The site on this Clan AA aspartic protease from Thermoproteota poses a problem of mixed chemistry. Its strands expose aliphatic and aromatic side chains, with glutamates, arginines and a histidine close by. A binder has to cover nonpolar surface while leaving each charged group either a partner or access to water.

Target sequence: MGHVYAPVKLYHGEKSLEVKALVDTGATTLVLPRSVAEELGLRVLGKMDVELADGTVKKVDYSIVEVELSGRRAPVLVAIVERGEVCVGVEALERLGLAVDPATGSIYSTRRFVTRL

Starting nanobody: QVQLVESGGGLVQPGGSLRLSCAASRSLFEIVGLGWYRQAPGKERESVASHSIGGYTYYADSVKGRFTISRDNAKNTVYLQMNSLKPEDTAVYYCTTFDDLLLTFSWGQGTQVTVSS

Computed backbone of the complex, before any changes:
Amino acid sequence: MGHVYAPVKLYHGEKSLEVKALVDTGATTLVLPRSVAEELGLRVLGKMDVELADGTVKKVDYSIVEVELSGRRAPVLVAIVERGEVCVGVEALERLGLAVDPATGSIYSTRRFVTRL
Amino acid sequence: QVQLVESGGGLVQPGGSLRLSCAASRSLFEIVGLGWYRQAPGKERESVASHSIGGYTYYADSVKGRFTISRDNAKNTVYLQMNSLKPEDTAVYYCTTFDDLLLTFSWGQGTQVTVSS
Repeated sequence: MGHVYAPVKLYHGEKSLEVKALVDTGATTLVLPRSVAEELGLRVLGKMDVELADGTVKKVDYSIVEVELSGRRAPVLVAIVERGEVCVGVEALERLGLAVDPATGSIYSTRRFVTRL
Repeated sequence: QVQLVESGGGLVQPGGSLRLSCAASRSLFEIVGLGWYRQAPGKERESVASHSIGGYTYYADSVKGRFTISRDNAKNTVYLQMNSLKPEDTAVYYCTTFDDLLLTFSWGQGTQVTVSS
């Protein structure tokens, strides 16, 4: 599969950062390398389990960051890893009301922000 | 999952004030992803005010100086004081917060604010 990248703005407090993020529908959440999380001043809120491609489970730090993509902005759960690129997973896209067209890699609106009750 | 109930919306004349309340179904630790969003008909949802970790407060430029976010931890309630209301403030207002037990975000059902003569 080809790689799809999108410009993403990240906000925490008065800080913001624009990055090119890999759009990865195989990932669940937003993933940041620790250097990006530290640049934004994100506070680690706890640990979460993530399942790697080989089926092993790893505990990583998590936080919350506000994400803006395609004119949509919302707070999203972020997993913090030691190295790598910023990834936007499916849960982060759903928080924004967005999806990826698998044929073209284009991001499109599927719905408004809808509260789950 | 934490339940959020907004109240305090209504019809108000330009220049008037409203105070929105958002009651949470359980005590939430300090303030993760806490914010107010609004959505006007035909427009995308936008962040109006939020607290970030560490006590930083964000306000959209369109509401700075007119709106104030606050909270009462004893009542598990978040407020949005809206002064000097304008017709362009007409929207459904939503509160949101992170549920640290389920590692997910909750949104309220929304409360309508209408500013007209």

All structures and binding outcomes here come from computation, and none has been measured in an experiment. Residues are numbered sequentially along each chain, without an antibody numbering scheme.

At the start, the binder's CDR3 residues F98, L103 and F105 lie over a patch that includes target Y62, I64, P75, V76 and L77. The framework also takes part, with Y37 against target A74 and P75, and E44 paired with target R72. Each candidate makes its replacements in the reference, the best binder up to that point.

Candidate 1 has I31V and G33Y in CDR1, which are predicted to strengthen binding. Position 31 makes no steady contact with either side chain. Glycine 33 makes none either, but the tyrosine rests against target I64 and P75 and hydrogen-bonds to target E66. A ring with a polar tip suits this boundary between nonpolar and charged surface, so G33Y is the likelier cause, though it is not tested alone. The binder shifts, giving up the contacts of I53 with target R43 and F105 with target R95. This candidate becomes the reference.

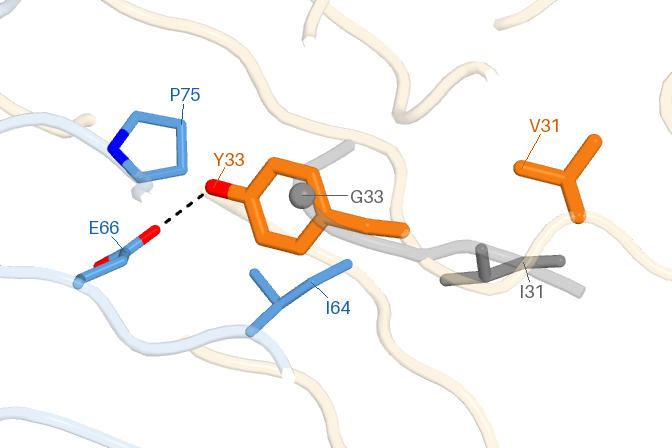
G33Y and I31V, with old side chains in gray, new ones in orange, and target I64, E66 and P75 in blue. Each close-up shows one of several predicted models, with close polar atoms joined by dashes; the text follows the consensus of the predictions, so the two can differ.

With Y56G, F98L and F105Y, candidate 2 is expected to hold the target far less firmly. In the reference, CDR2's Y56 lies against target H12 and G13, F98 covers target Y62, I64 and L77, and F105 covers target I64, P75 and V76. The candidate has no reliable placement, so its contacts are unknown. Removing two rings and bringing a hydroxyl to the nonpolar patch could each contribute.

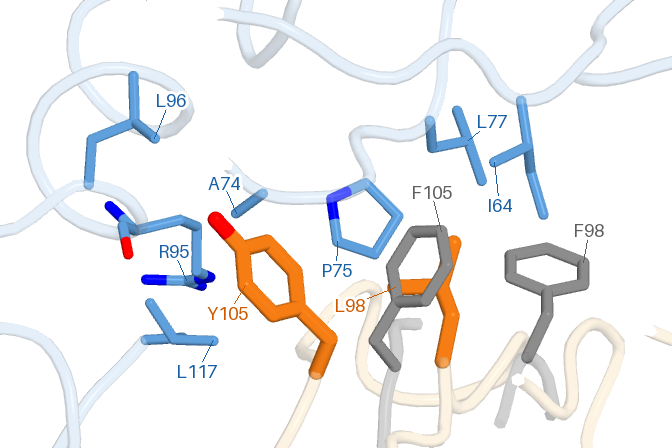
F105Y and F98L, with target residues including I64, P75, L77 and R95.

For candidate 3, the modelled outcome of G55E and D100R is an improvement. In CDR2, E55 replaces a glycine that has no steady contact, forming a salt bridge with target R43 and a hydrogen bond to target H12. In CDR3, D100 only grazes target Y62, whereas R100 hydrogen-bonds to the backbone of target L45. The pose adjusts, bringing binder Y37 against target R73 and binder S50 into a hydrogen bond with target E66. Pairing an acid with the target's arginine plausibly helps, but either replacement may contribute. Both are carried forward.

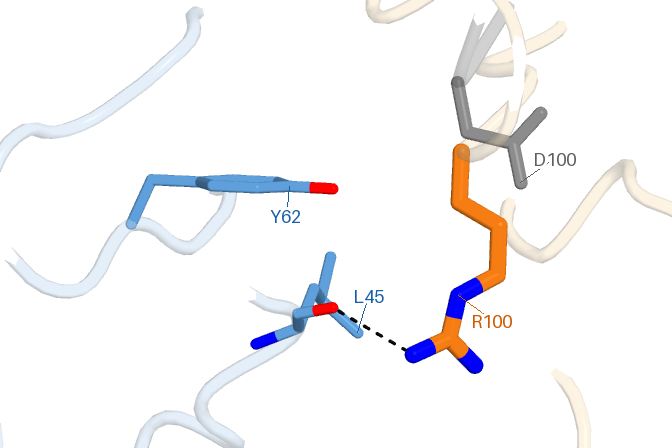
D100R, with target L45 and Y62.

Predicted affinity after Y33T, F98S and R100T, in candidate 4, is greatly reduced, and no dependable pose emerges. The replacements remove two rings that meet target I64, along with the arginine that reaches the backbone of target L45. Small polar side chains probably cannot cover the same nonpolar area. The reference stands.

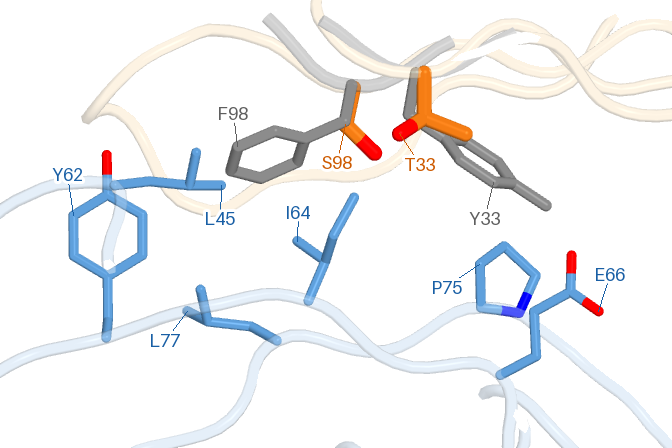
Y33T and F98S laid onto the reference pose, with target Y62, I64, E66, P75 and L77.

No clear effect on affinity is expected from candidate 5's S50Y, Y56F and T96Y. Y50 trades serine's hydrogen bond to target E66 for packing against it, and bonds to the backbone of target G13. F56 keeps the contacts with target H12 and G13, while Y96 settles on target P75, which threonine only brushes. However, binder Y33 loses target E66 and P75, and R100 loses its backbone bond. Gains and losses may cancel, and the replacements are not kept.

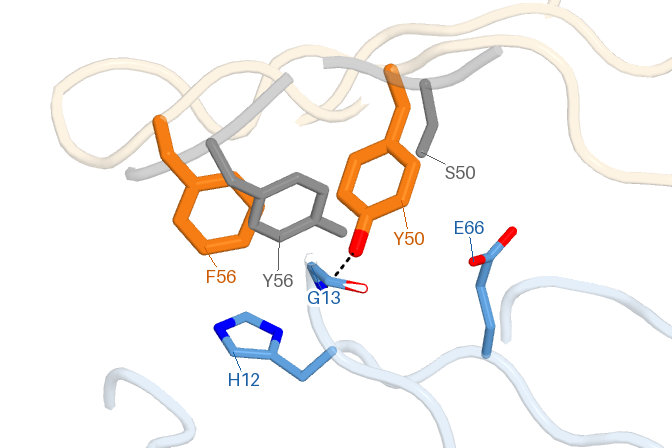
Y56F and S50Y, with target H12, G13 and E66.

In candidate 6, S50L, Y56V and S106R appear to compromise predicted binding severely. Leucine cannot make serine's hydrogen bond and scarcely reaches target E66, V56 leaves target H12 and G13, and position 106 has no steady contact before or after. As the binder shifts, Y33 loses its bond to target E66, and Y37 comes away from target R73 and A74. The cost may lie in this wider loosening around the target's glutamate.

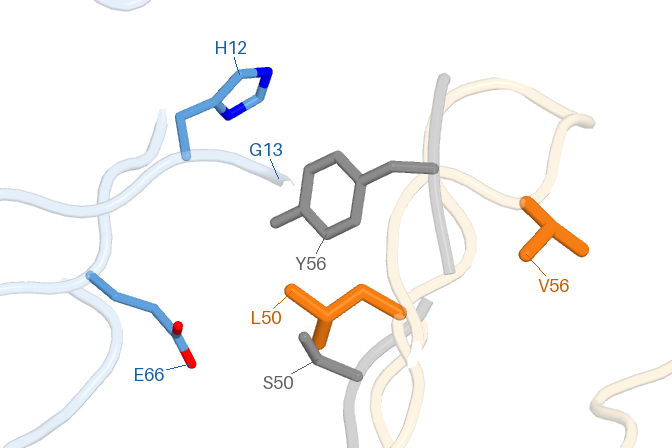
Y56V and S50L, with target H12, G13 and E66.

Candidate 7 carries Y33N and E55D, which weaken computed binding sharply and leave no trustworthy pose. Asparagine lacks the ring that lies on target I64 and P75. Aspartate keeps the charge but is one methylene shorter, and may fall short of target H12 and R43. The two effects cannot be separated here.

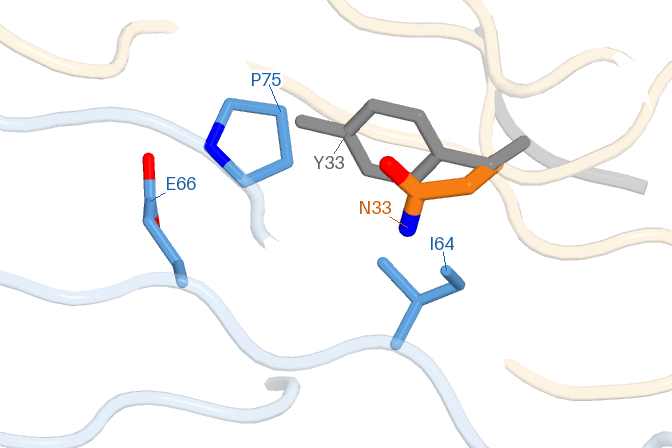
Y33N, with target I64, E66 and P75.

With E30N and T57S, candidate 8 is predicted to hold the target about as firmly as the reference. Neither position makes steady contact before or after, which fits the result. Some contacts change elsewhere: the backbone of binder G54 gains a bond to target R43, for example, while Y56 leaves target H12. The reference is unchanged.

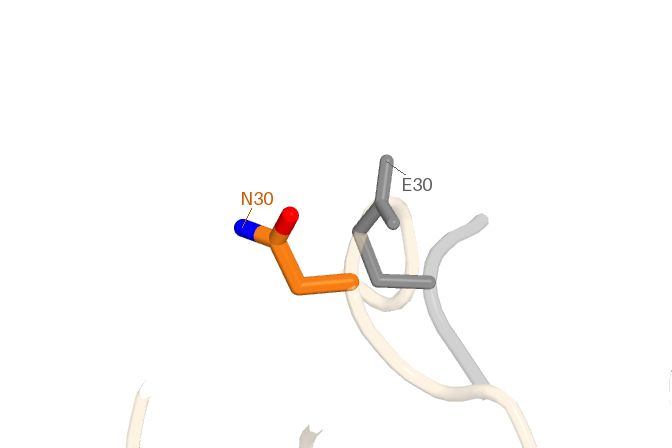
E30N, with no target residue near enough to draw.

The computed outcome of V32I and L101R, in candidate 9, is essentially no change. V32 only skims target R43 and L45, and the extra carbon of isoleucine lets it pack against that leucine. Position 101 stays out of steady contact. The added packing seems too small to matter here, and the pair is not adopted.

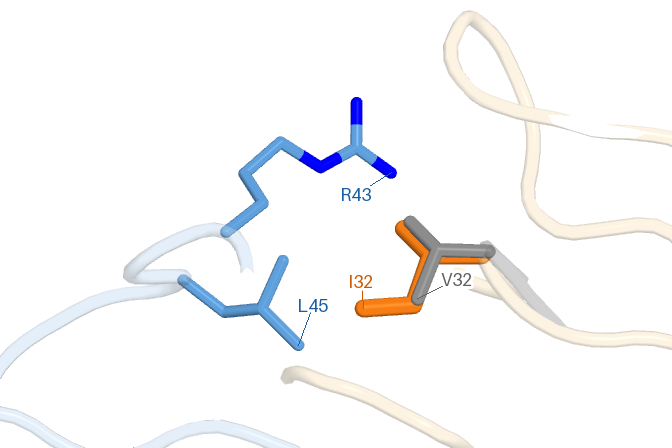
V32I, with target R43 and L45.

Expected affinity after Y33F, E55D and F98W, in candidate 10, is much lower, and the binder sits in a different pose. F33 has no hydroxyl for target E66 and lies on target L45, Y62 and I64. W98 meets target H12, I64 and P75, having left Y62 and L77, and D55 holds none of the glutamate's contacts. Each replacement looks conservative, yet together they rearrange the interface, which suggests that length and shape matter as well as chemical class.

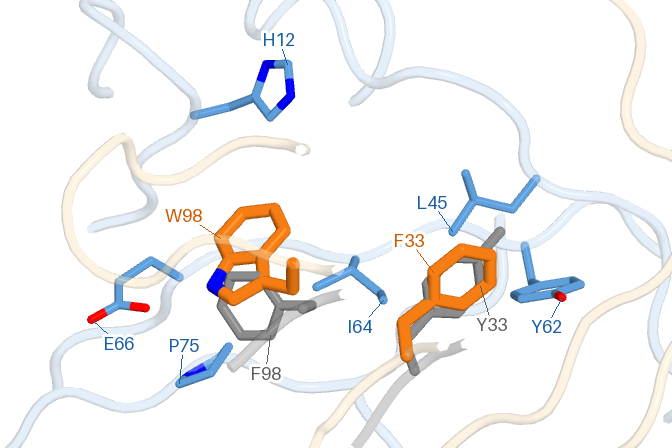
F98W and Y33F, with the old binder laid onto the new pose beside target H12, L45, Y62, I64 and P75.

In candidate 11, the predicted effect of Y33F, S50T and F105P is strongly detrimental, with no reliable pose to inspect. Two replacements alter side chains that hydrogen-bond to target E66. The third removes the ring over target I64, P75 and V76, and proline may also distort the CDR3 backbone. No single cause can be assigned.

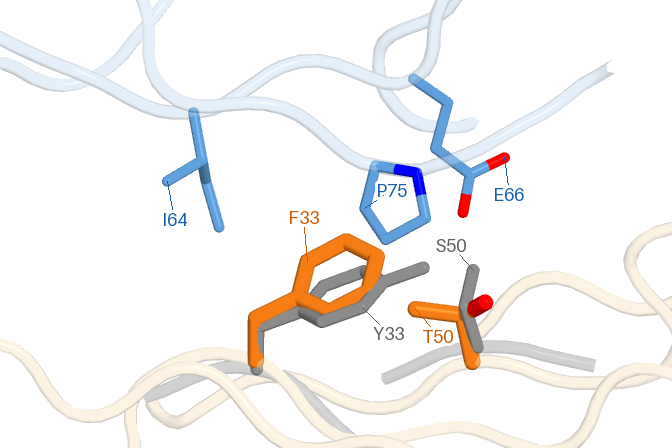
Y33F and S50T laid onto the reference pose, with target I64, E66 and P75.

Y56S, L103F and F105V, in candidate 12, appear to impair modelled binding. F103 extends leucine's contact with target Y62 to M48 and L77 as well. V105, however, retains only a glancing contact with target P75, and S56 has no steady partner. The shifted binder gains some contacts elsewhere but loses the salt bridge from E44 to target R72 and the backbone bond from R100. A ring at 103 apparently does not make up for these losses.

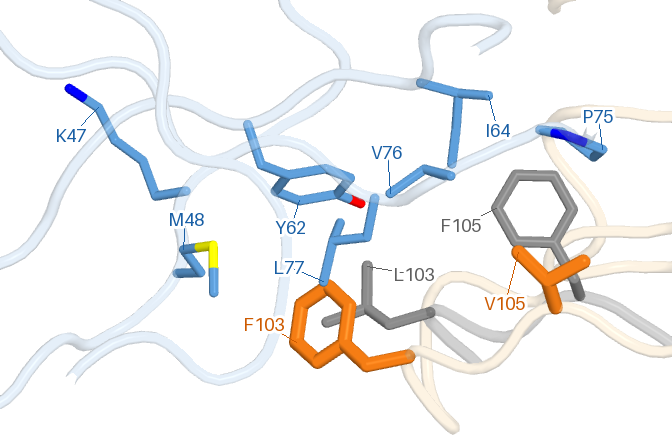
F105V and L103F, with target residues including M48, Y62, I64, P75 and L77.

Candidate 13 combines E30N and V32I, which leave predicted binding much as it is. I32 again reaches target L45, position 30 again has no steady contact, and binder R100 loses its bond to the backbone of target L45. This agrees with the earlier neutral candidates carrying these replacements, and candidate 3 remains the reference.

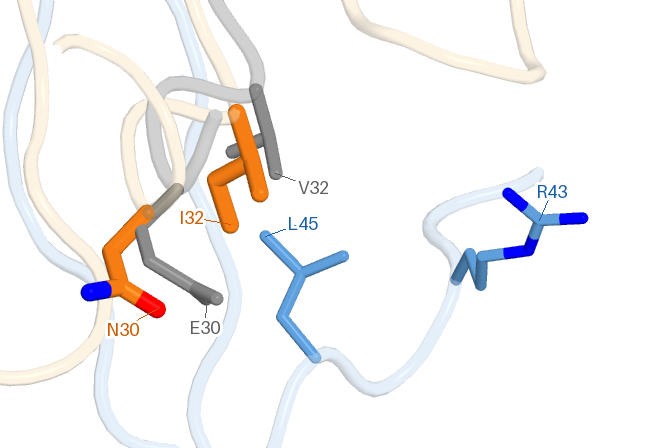
V32I and E30N, with target R43 and L45.

With Y56D and F105L, candidate 14 is expected to hold the target less firmly. D56 gives up target H12 and G13. L105 still covers target I64, P75 and V76 and adds a backbone hydrogen bond to target R95, so its own contacts do not explain the decline. Elsewhere, binder Y33 loses its bond to target E66, and Y37 moves from target R73 and A74 onto E66. Binder D61 also nears target E14, and this like-charge pairing, with another acid added at 56, may be unfavorable.

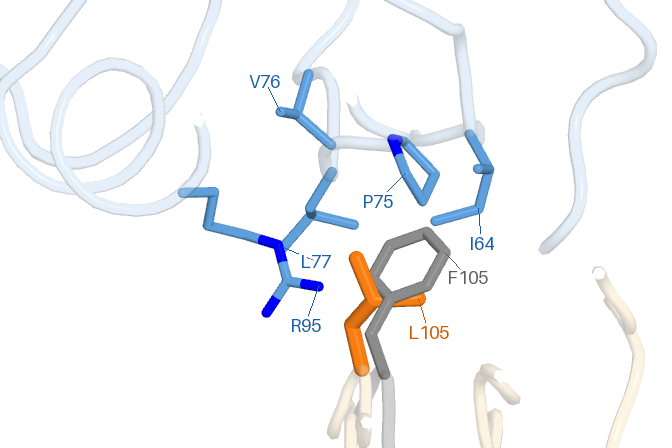
F105L, with target I64, P75, V76, L77 and R95.

For candidate 15, the predicted outcome of V32I, S52I and Y56P is an improvement. In CDR2, S52 hydrogen-bonds to target R43, whereas I52 joins I32 against target L45. Since V32I appears in two neutral candidates, the gain plausibly involves this second isoleucine, although proline may also help by shaping the loop. P56 has no steady contact, so the tyrosine's packing on target H12 and G13 is dispensable in this setting. Binder S47 gains a hydrogen bond to target E66, while R100 loses its backbone bond and D61 approaches target E14. All three replacements pass into the new reference.

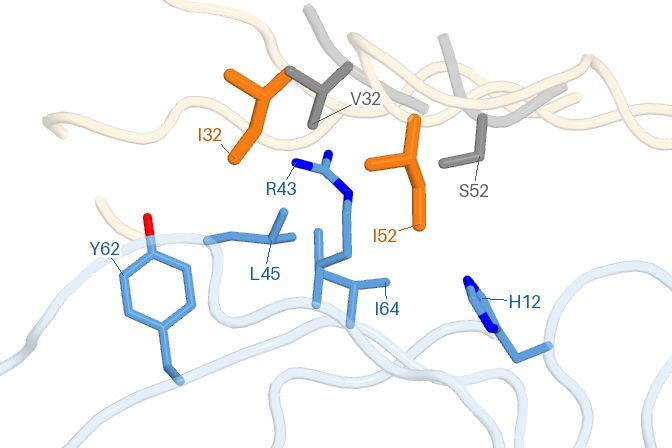
S52I and V32I, with target H12, R43, L45, Y62 and I64.

Computed affinity after Y33L and I52N, in candidate 16, falls steeply. L33 keeps target I64 but loses P75, and polar N52 only brushes target R43 and L45. Binder Y37 also loses target A74. Nonpolar coverage thins in two places at once, which probably accounts for the drop.

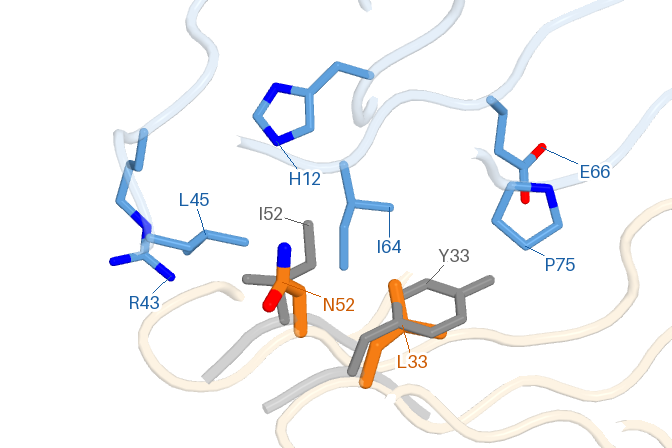
Y33L and I52N, with target residues including R43, L45, I64 and P75.

For L28I, F29D and I53V, in candidate 17, little or no effect on affinity is expected. CDR1 positions 28 and 29 have no steady target contact, even with as large a change as phenylalanine to aspartate. Position 53 bonds to target R43 through its backbone, which valine does as readily as isoleucine. The reference stays.

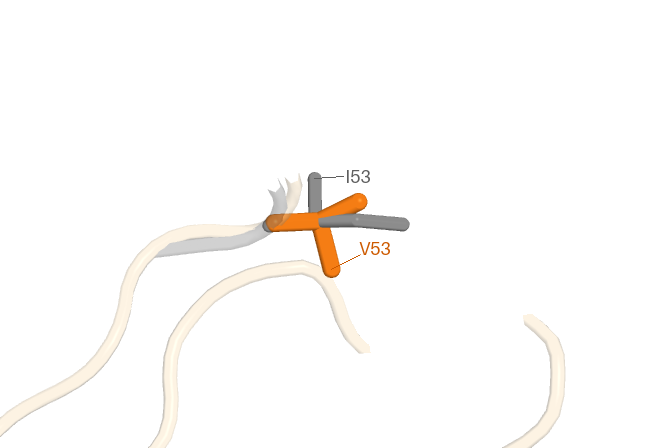
I53V, with no target residue near enough to draw.

In candidate 18, Y33M and F105I appear to compromise predicted binding. M33 still lies against target I64 and P75. I105 keeps target P75 and V76 and gains a backbone bond to target R95, but no longer reaches target I64 or L77. Binder R45 gains a bond to the backbone of target R73, while E44 loses its salt bridge with target R72. Flat rings seem to cover this patch better than the aliphatic pair does.

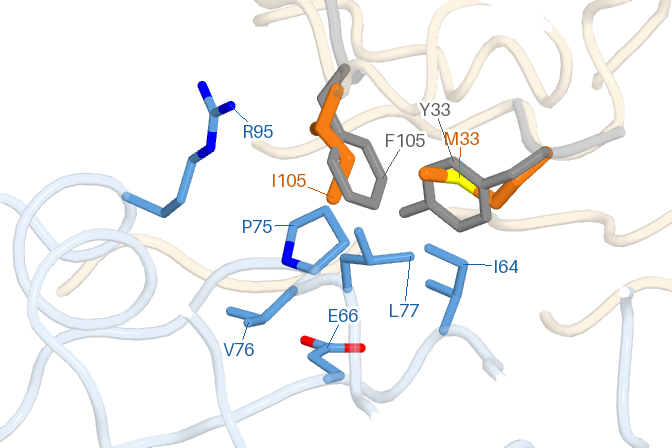
F105I and Y33M, with target I64, P75, V76, L77 and R95.

Candidate 19 has E30N and L102T, which leave modelled binding about the same. Neither position has a steady target contact before or after, although 102 is in CDR3 next to the contacting L103. The replacements are not carried forward.

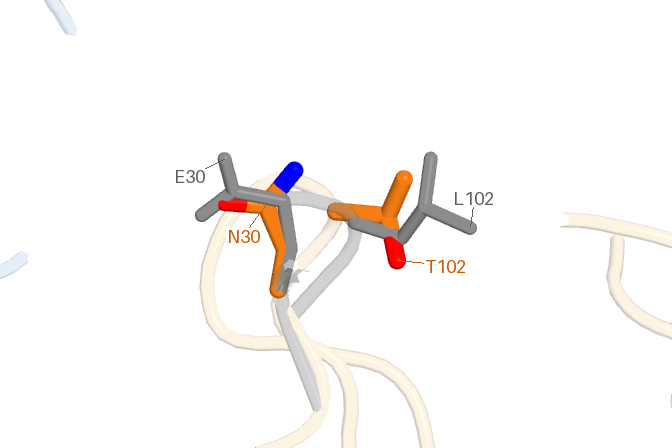
E30N and L102T, with the old binder laid onto the new pose and no target residue near enough to draw.

The best design overall is candidate 15, which is predicted to bind far better than the start and has a confidently modelled interface. It carries I31V, V32I, G33Y, S52I, G55E, Y56P and D100R.

Final sequence: QVQLVESGGGLVQPGGSLRLSCAASRSLFEVIYLGWYRQAPGKERESVASHIIGEPTYYADSVKGRFTISRDNAKNTVYLQMNSLKPEDTAVYYCTTFDRLLLTFSWGQGTQVTVSS

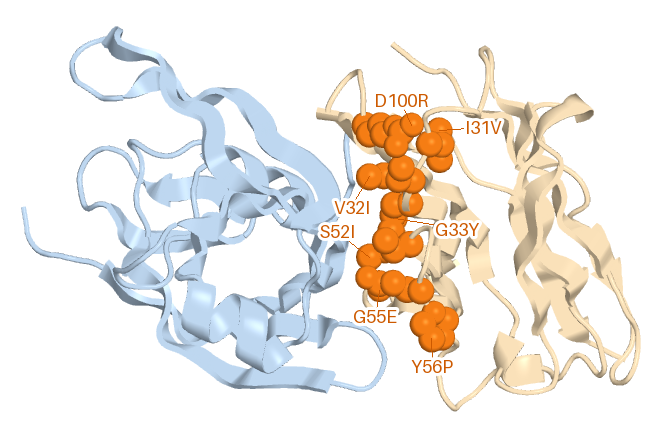
The whole final complex, with the target in pale blue, the binder in pale orange, and side chains that differ from the start as orange spheres.

The predictions favor an aromatic core of binder Y33, F98 and F105 over target Y62, I64, P75, V76 and L77. Every candidate that replaces one of these rings fares worse, though always alongside other replacements. The packing of Y33 seems to matter more than its hydrogen bond to target E66, which the best design does without. Beside this core, the predictions favor isoleucines at 32 and 52 against target L45, and a glutamate at 55, long enough to reach target R43 and H12.

The binder's framework supplies other polar partners: Y37 and S47 for target E66, E44 for target R72, and K64 for target E14. Binder positions 28 to 30, 57, 101 and 102 tolerate the replacements tried but offer no predicted gain, and V31, P56 and R100 are retained without steady contacts. The changes to avoid, on these predictions, are smaller or aliphatic side chains in the aromatic core, and combinations that shorten E55, put asparagine at 52 or strip target E66 of hydrogen-bond partners.